# Substitutions in a nanobody designed against the acetylase RimI

The target was the ribosomal protein S18 acetylase RimI from Allokutzneria: MDIRRAGPDDWEQYRDIRLAALAEAPYAFGSTLAREQPFTETQWRDRLSRGATFLGYLSGTACALASGTSSHELVSVWAAPSARGTGLAAAVVEAVLAWAAPSPMTMWVAEDNTAAIRFYVRLGFSFTGDRAPLPSDPSRHELSMRRSPPASS

The starting nanobody was: EVQLQASGGGFVQPGGSLRLSCAASGSLDDVANIGWFRQAPGKEREFVSAINVEDGSISYYADSVKGRFTISRDNSKNTVYLQMNSLRAEDTATYYCAPIFYSRGKRLDEYWGQGTQVTVSS

The two are predicted to dock like this:
């Protein structure tokens, strides 16, 4: 199990896993496969130059990802079905949390995704009370969660 | 920065119709949908309908309004319409239009205007 930060030169690998995530779990994301499939190399490289993106590997294959934005929002969390239950999803999220420390981290999770909610609670996230339409399907909703790391001195 | 202005509310009897307008100005680059929401006094805001900005043939409806309300868009006027038919007393609310962004961190309640009142009463 290996975790690596992706930079702009990793754009093809990032694109492939990101599009796979959008295809596999379309209601887990605010964006859609149709929106991102035509993105250019420049657009993919540009996304990787902002914030931080981490890829998780099993046997040399990238099968999990997570990103933090410059405003410290956790986004793009996904693990391929083959990587679920291995701890890889938690590992990529923890890498984002470490990158953002000591700043709080926020995120949005689909309100009907009970498994994801439990996963984030185990990682120290709690609900903020905010609720919003899912951009990829506004008839569905997301709940906001926040994690505050311990104060550092 | 996108700005949306709702209008077209009024008083109507049950079974009647109204058409709401949402005029858009500014950039739509990060906007996935333009949505209609409503809030009655003492209740939470609820989703009513939305139309996709990139493909105006894609629309969404809350179950409570499906079959009665129709959302449409006039791209030449940057205006979204909500045609409300077969109105019921429970449709009484202030109606707001707001952008639904791809980016997180943009809160909907920072982008709605004053709304437009719809009152359905005998």
């Amino acid at each position: 199990m290996d975790i690596r930060r992706a930079g702009p030169d990793d754009w093809e690998q990032y694109r492939d896993i990101r599009l796979a995530a959008l295809a596999e779990a379309p209601y887990a994301f605010g964006s859609t496969l149709a929106r991102e499939q035509p993105f250019t190399e420049t657009q993919w490289r540009d996304r990787l130059s902002r914030g931080a993106t981490f890829l998780g590997y099993l046997s040399g294959t990238a099968c999990a990802l997570a990103s933090g934005t410059s405003s410290h929002e956790l986004v793009s969390v996904w693990a391929a079905p083959s990587a679920r239950g291995t701890g890889l999803a938690a590992a990529v999220v923890e890498a984002v949390l470490a990158w953002a420390a000591p700043s709080p981290m926020t995120m949005w999770v689909a309100e009907d995704n009970t498994a994801a909610i439990r996963f984030y609670v185990r990682l120290g996230f709690s609900f903020t009370g905010d609720r919003a339409p899912l951009p990829s399907d506004p008839s569905r909703h997301e709940l906001s969660m926040r994690r505050s790391p311990p104060a550092s001195s | 920065e996108v700005q949306l202005q709702a209008s077209g509310g009024g008083f109507v009897q049950p079974g009647g119709s109204l058409r709401l307008s949402c005029a858009a100005s500014g950039s739509l680059d990060d906007v996935a949908n333009i949505g209609w929401f409503r809030q009655a006094p003492g209740k939470e805001r609820e989703f009513v309908s939305a139309i996709n900005v990139e493909d105006g043939s894609i629309s969404y409806y809350a179950d409570s309004v499906k079959g009665r309300f129709t959302i449409s868009r006039d791209n030449s006027k940057n205006t979204v319409y909500l045609q409300m038919n077969s109105l019921r007393a429970e449709d009484t609310a202030t109606y707001y239009c707001a952008p639904i962004f791809y980016s997180r961190g943009k809160r909907l309640d920072e982008y709605w205007g004053q709304g437009t009142q719809v009152t359905v009463s005998s």

Residues are numbered sequentially along each chain, not by an antibody scheme. Much of the site lay on the target's proline-rich stretch from Pro133 to Ser139, which runs from a strand into a loop. The nanobody covered it with Asn33 in CDR1, Ala50 in CDR2, Ile100 and Leu108 in CDR3, and framework residues Phe37, Phe47 and Tyr60. Elsewhere in CDR3, Tyr102 rested against target Ser31 and Arg35, while Arg104 and Arg107 formed salt bridges with target Glu142 and Asp130, respectively.

None of these nanobodies was made or assayed; all structures and outcomes are predictions.

## Round 1: Tyr102Asp/Arg107Asn

Tyr102Asp/Arg107Asn in CDR3 was disfavored relative to the starting design. It removed both the ring lying against target Ser31 and Arg35 and the charge paired with target Asp130. The variant could not be placed reliably, and either loss may have mattered.

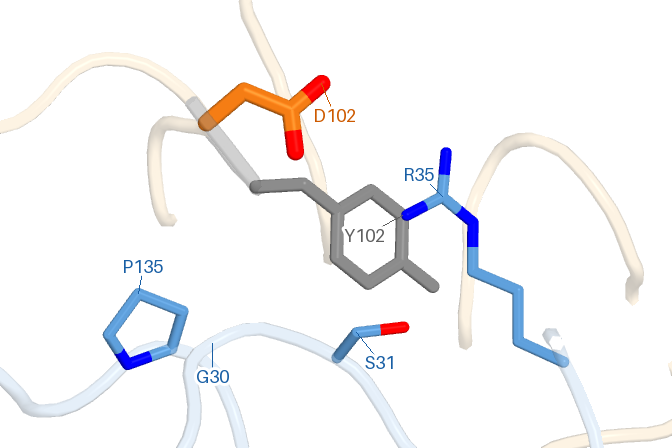
Tyr102Asp, with the old side chain gray, the new one orange, and target Gly30, Ser31, Arg35 and Pro135 blue. These views use one predicted model apiece and draw its polar contacts as dashes; the text follows the consensus of the predictions, so the two can differ.

## Round 2: Asn33Gln/Ile100Pro

Asn33Gln/Ile100Pro came out behind the start in the prediction. Asn33 had hydrogen-bonded to the backbone of target Pro135, and Ile100 had touched target Pro135 and Pro138. The new contacts were uncertain, but a longer amide could misalign that bond, and proline could distort CDR3.

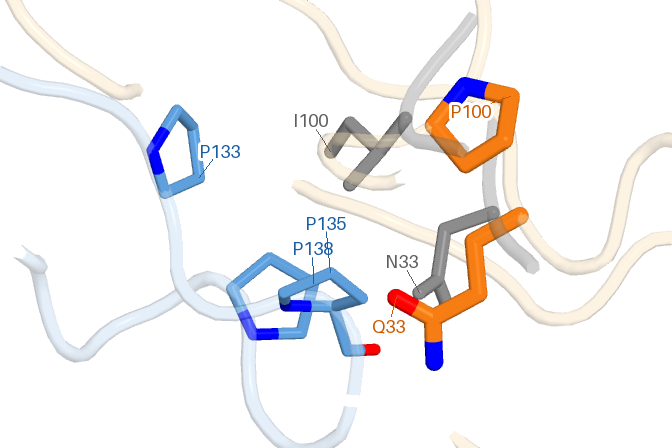
Asn33Gln/Ile100Pro laid onto the earlier pose, beside target Pro133, Pro135 and Pro138.

## Round 3: Asn33Leu

Asn33Leu came out about level with the start and was not kept. Leucine's side chain cannot hydrogen-bond to target Pro135, so that bond may have been dispensable, or offset by nonpolar contact with target Pro138. The model was too uncertain to say which.

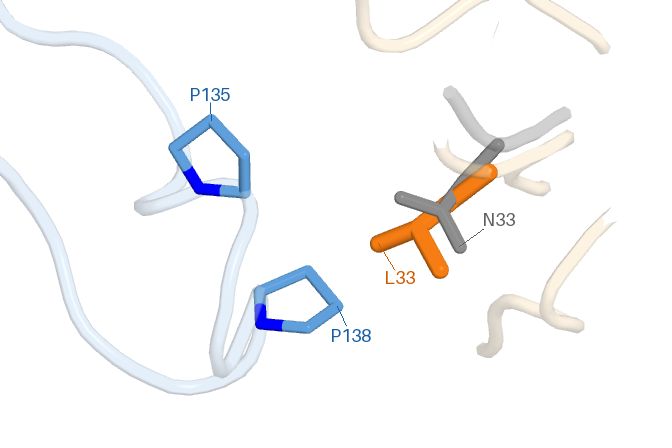
Asn33Leu beside target Pro135 and Pro138.

## Round 4: Tyr102Gln

The calculation disfavored Tyr102Gln against the start. No dependable structure emerged, but a flexible amide probably made a poor replacement for the broad ring facing target Ser31 and the helix residue Arg35.

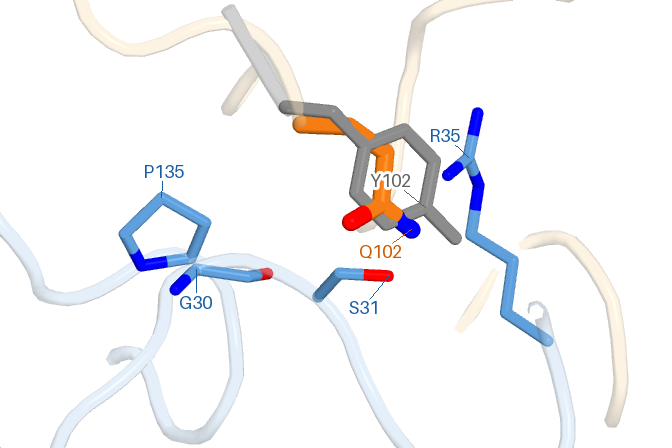
Tyr102Gln near target Gly30, Ser31, Arg35 and Pro135.

## Round 5: Tyr102Ser

Tyr102Ser also fell behind the start. Serine retained a hydroxyl but lacked the ring that had met target Ser31 and Arg35. Its own contacts were unresolved, yet the result suggested that this position needed reach and surface.

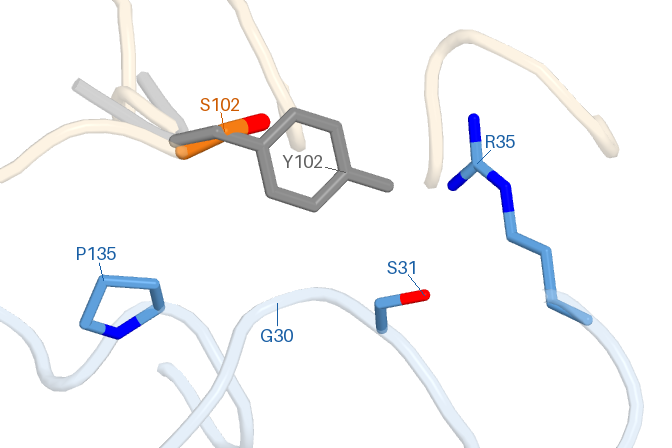
Tyr102Ser near target Gly30, Ser31, Arg35 and Pro135.

## Round 6: Ala32Trp/Arg104Tyr

Ala32Trp/Arg104Tyr was disfavored compared with the start. Ala32 in CDR1 had only grazed target Pro135, whereas Arg104 had leaned on target Trp108 and paired with target Glu142. Without a trustworthy pose, crowding at 32 could not be distinguished from lost interactions at 104.

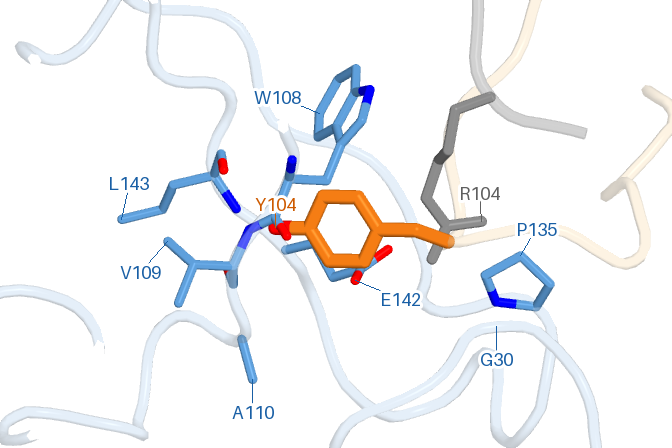
Arg104Tyr laid onto the earlier pose, among target residues including Trp108, Pro135 and Glu142.

## Round 7: Glu110Asn

Glu110Asn left the prediction essentially unchanged, so the start remained the current lead. Neither side chain at this CDR3 position engaged the target consistently, which probably explained the indifference to charge.

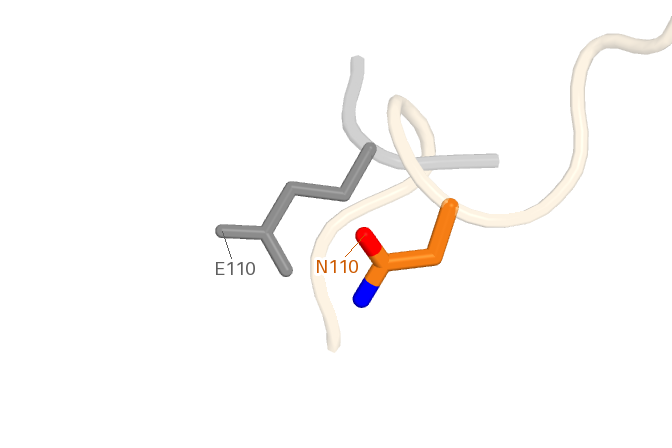
Glu110Asn, with no target residue near enough to draw.

## Round 8: Arg104Glu

Arg104Glu was favored by the calculation and became the current lead. Position 104 gave up target Trp108 and Glu142 for new partners. The glutamate formed a salt bridge with target Arg18, touched target Val75, and hydrogen-bonded to the backbone and side chain of target Ser76.

Elsewhere, binder Asp30 gained a salt bridge with target Arg35, while binder Arg107 lost its own with target Asp130. The charge reversal apparently worked because the interface could rearrange to satisfy the carboxylate.

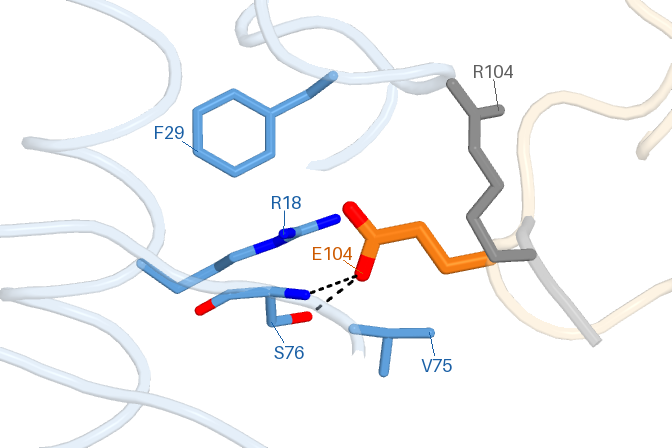
Arg104Glu with the old binder laid onto the new pose, beside target Arg18, Phe29, Val75 and Ser76.

## Round 9: Ile100Val/Tyr102Phe

Ile100Val/Tyr102Phe came out far behind the current lead. Ile100 had spanned target Pro133, Pro135 and Pro138. Tyr102 had met target Ser31 and Arg35, with a main-chain hydrogen bond to the serine. Only a methyl group and a hydroxyl were lost, and the uncertain model did not explain so large a drop.

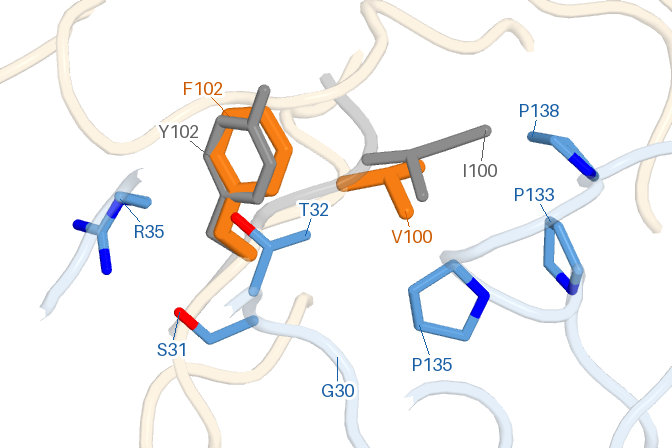
Ile100Val/Tyr102Phe among target residues including Ser31, Arg35, Pro133, Pro135 and Pro138.

## Round 10: Tyr102Lys

Tyr102Lys was strongly disfavored. It removed the ring beside target Ser31 and may have brought a repelling positive charge near target Arg35, although the lysine's position could not be established.

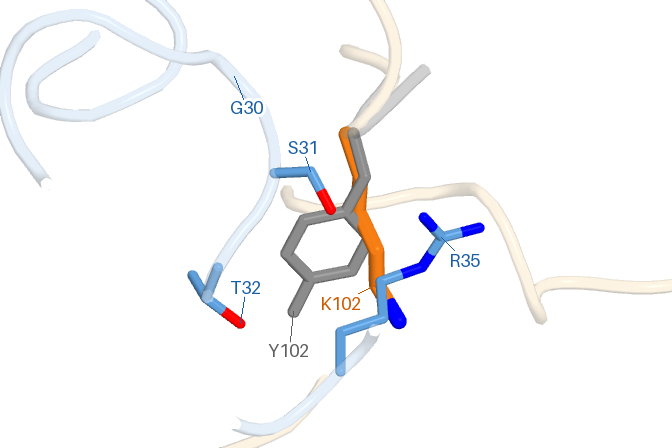
Tyr102Lys laid onto the earlier pose, near target Gly30, Ser31, Thr32 and Arg35.

## Round 11: Gly105Ser

Gly105Ser trailed the current lead in the prediction. This CDR3 glycine had just brushed target Thr69, Glu73 and Val75. Those faint contacts offered no explanation, and the variant gave no reliable structure.

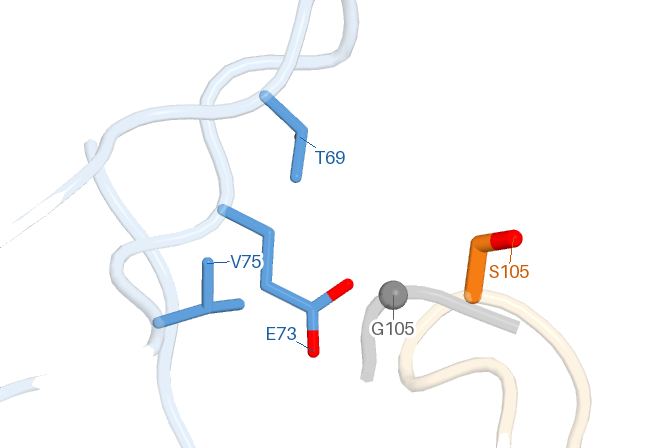
Gly105Ser beside target Thr69, Glu73 and Val75.

## Round 12: Tyr102Trp/Glu104Ile

Tyr102Trp/Glu104Ile came out ahead, and both substitutions were carried forward. Tryptophan still lay against target Ser31 and Arg35, without the main-chain hydrogen bond, and also reached target Gly30 and Pro135. Isoleucine gave up glutamate's polar network and settled against Val75 and Trp108 on the target's strands. Binder Tyr60 gained a hydrogen bond to the backbone of target Ser136. Broader nonpolar contact plausibly outweighed the lost bonds, though this round alone could not divide the credit.

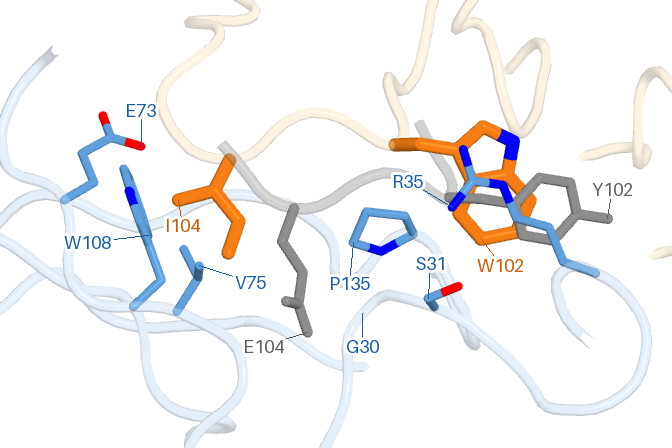
Tyr102Trp/Glu104Ile among target residues including Ser31, Arg35, Val75, Trp108 and Pro135.

## Round 13: Trp102Tyr/Glu110Gln

The calculation strongly disfavored Trp102Tyr/Glu110Gln against the new lead. The variant's contacts were unclear. Because Glu110 had made no lasting contact, suspicion fell on losing the indole that reached from target Arg35 to Pro135.

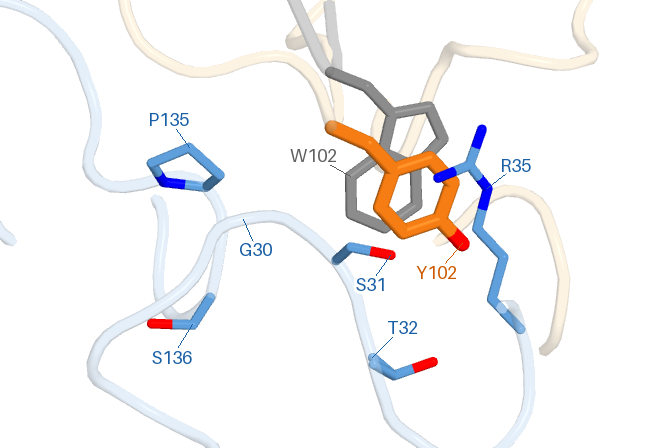
Trp102Tyr near target residues including Gly30, Ser31, Arg35 and Pro135.

## Round 14: Trp102Tyr

Trp102Tyr alone also came out far behind. This isolated tryptophan's importance, at least alongside Ile104. No firm pose was obtained, but the smaller ring presumably covered less of target Gly30, Ser31, Arg35 and Pro135.

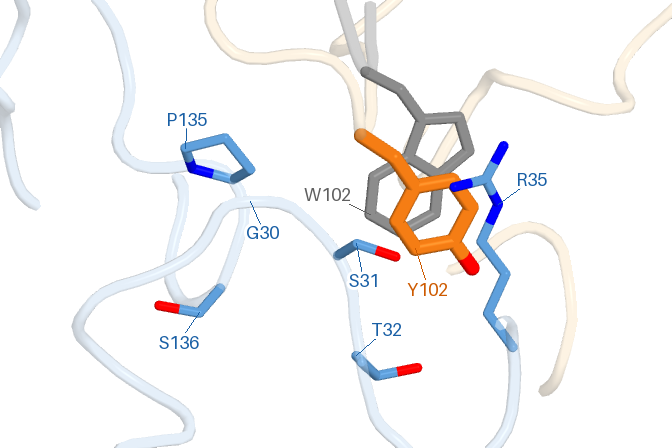
Trp102Tyr beside target Gly30, Ser31, Thr32, Arg35, Pro135 and Ser136.

## Round 15: Ala32Val/Ala50Trp

Ala32Val/Ala50Trp was heavily disfavored. Ala32 had sat at the fringe near target Pro135, while Ala50 had lain directly against target Pro138. Tryptophan may have been too bulky there, but the geometry was unresolved and valine could have contributed.

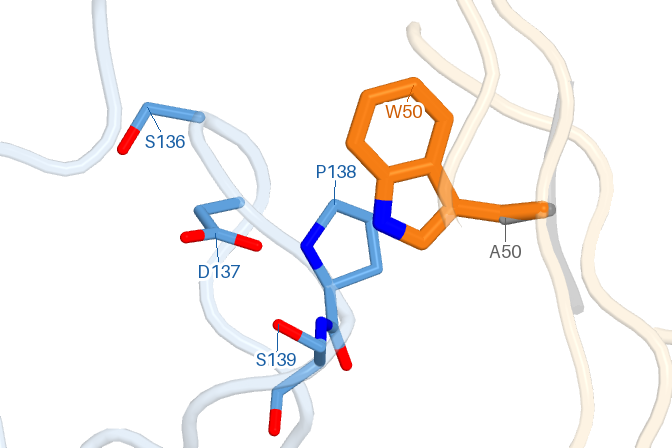
Ala50Trp laid onto the earlier pose, beside target Ser136, Asp137, Pro138 and Ser139.

## Round 16: Trp102Thr/Ile104Phe

Trp102Thr/Ile104Phe fell far behind the current lead. Threonine removed the wide indole surface, and phenylalanine changed the shape presented to target Val75 and Trp108. Losing tryptophan may have been enough; with no credible placement, phenylalanine's effect remained unknown.

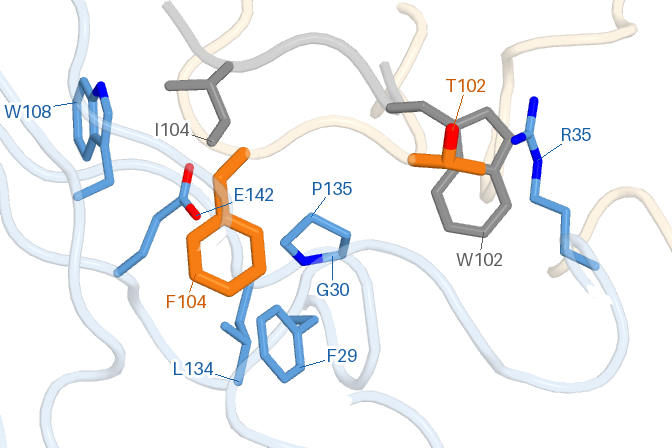
Trp102Thr/Ile104Phe among target residues including Gly30, Arg35, Trp108 and Pro135.

## Round 17: Gly105Asn

Gly105Asn was strongly favored by the calculation and became the current lead. Glycine had skimmed target Glu73 and Trp108, and asparagine made only slight contact with Glu73, so direct contact did not explain the gain.

Nearby, binder Ile104 picked up target Glu73, and binder Arg107 gained target Trp108 and Ala132. Binder Trp102 and Leu108 let go of target Gly30 and Pro133, respectively. Asparagine may have reshaped CDR3, since it tolerates glycine-like backbone angles better than serine does. Serine, however, had been tried with different neighbors.

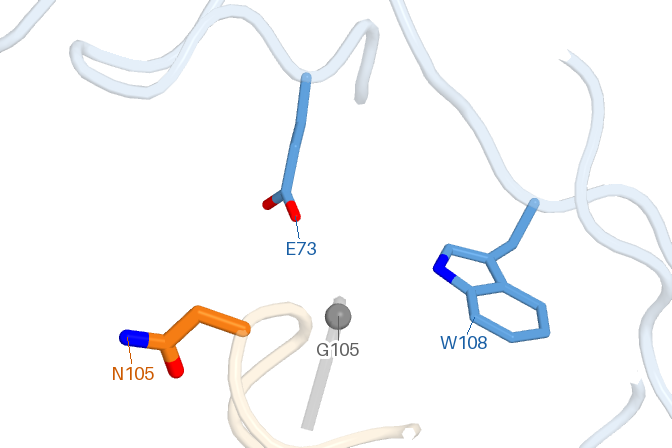
Gly105Asn beside target Glu73 and Trp108.

## Round 18: Leu108Pro

Leu108Pro came out far behind and was not kept. The binder's leucine had rested on target Trp108 and Asp130, whereas proline found no stable partner. Binder Ile104 lost target Glu73, and binder Arg107 lost target Ala132 and Pro135, suggesting a distorted loop. A hydrogen bond from binder Asn105 to target Glu73 and renewed contact between binder Trp102 and target Gly30 did not compensate.

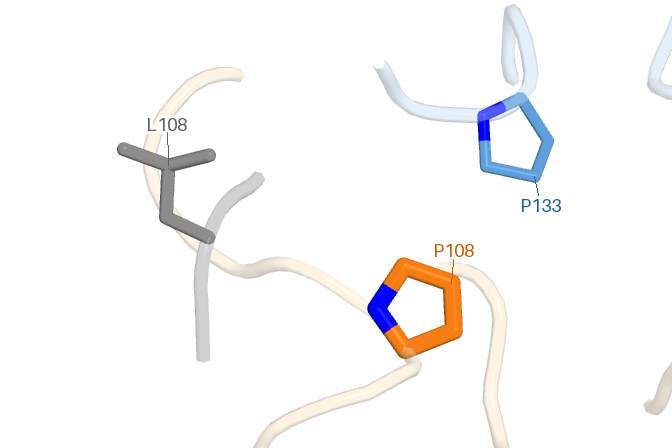
Leu108Pro with the old binder laid onto the new pose, near target Pro133.

## The resulting design: Tyr102Trp/Arg104Ile/Gly105Asn

The best design came from round 17 and stood far ahead of the start in the prediction, with moderate confidence in its modelled interface.

Its sequence was: EVQLQASGGGFVQPGGSLRLSCAASGSLDDVANIGWFRQAPGKEREFVSAINVEDGSISYYADSVKGRFTISRDNSKNTVYLQMNSLRAEDTATYYCAPIFWSINKRLDEYWGQGTQVTVSS

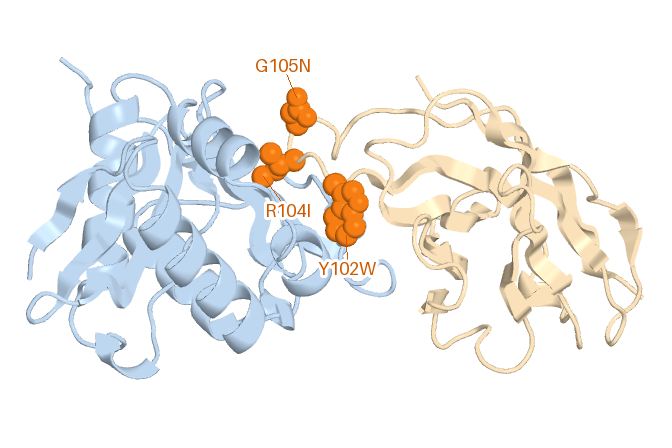
The whole final complex, with the target pale blue, the binder pale orange, and side chains that differ from the start as orange spheres.

## What this target wants from a binder

The predictions favored a largely nonpolar cradle for the target's Pro133 to Ser139 stretch, built from binder Phe37, Phe47, Tyr60, Ile100 and a small Ala50. The framework residues were never varied, and positions 50 and 100 changed only in paired substitutions, so their individual needs remained uncertain. Binder position 33 accepted asparagine or leucine.

In CDR3, the calculation preferred a large aromatic at 102, with tryptophan spanning target Ser31, Arg35 and Pro135. At 104, it favored glutamate reaching target Arg18 or, together with Trp102, isoleucine against target Val75 and Trp108. Asparagine at 105 probably helped through loop shape. Binder Arg107 ended up in a salt bridge with target Glu142, and both it and binder Leu108 covered target Trp108.

The predictions argued against small or flexible polar residues at 102, proline at 108 and, in the one setting tried, serine at 105. More tentatively, they discouraged bulk at 50 and shortening or stiffening Ile100.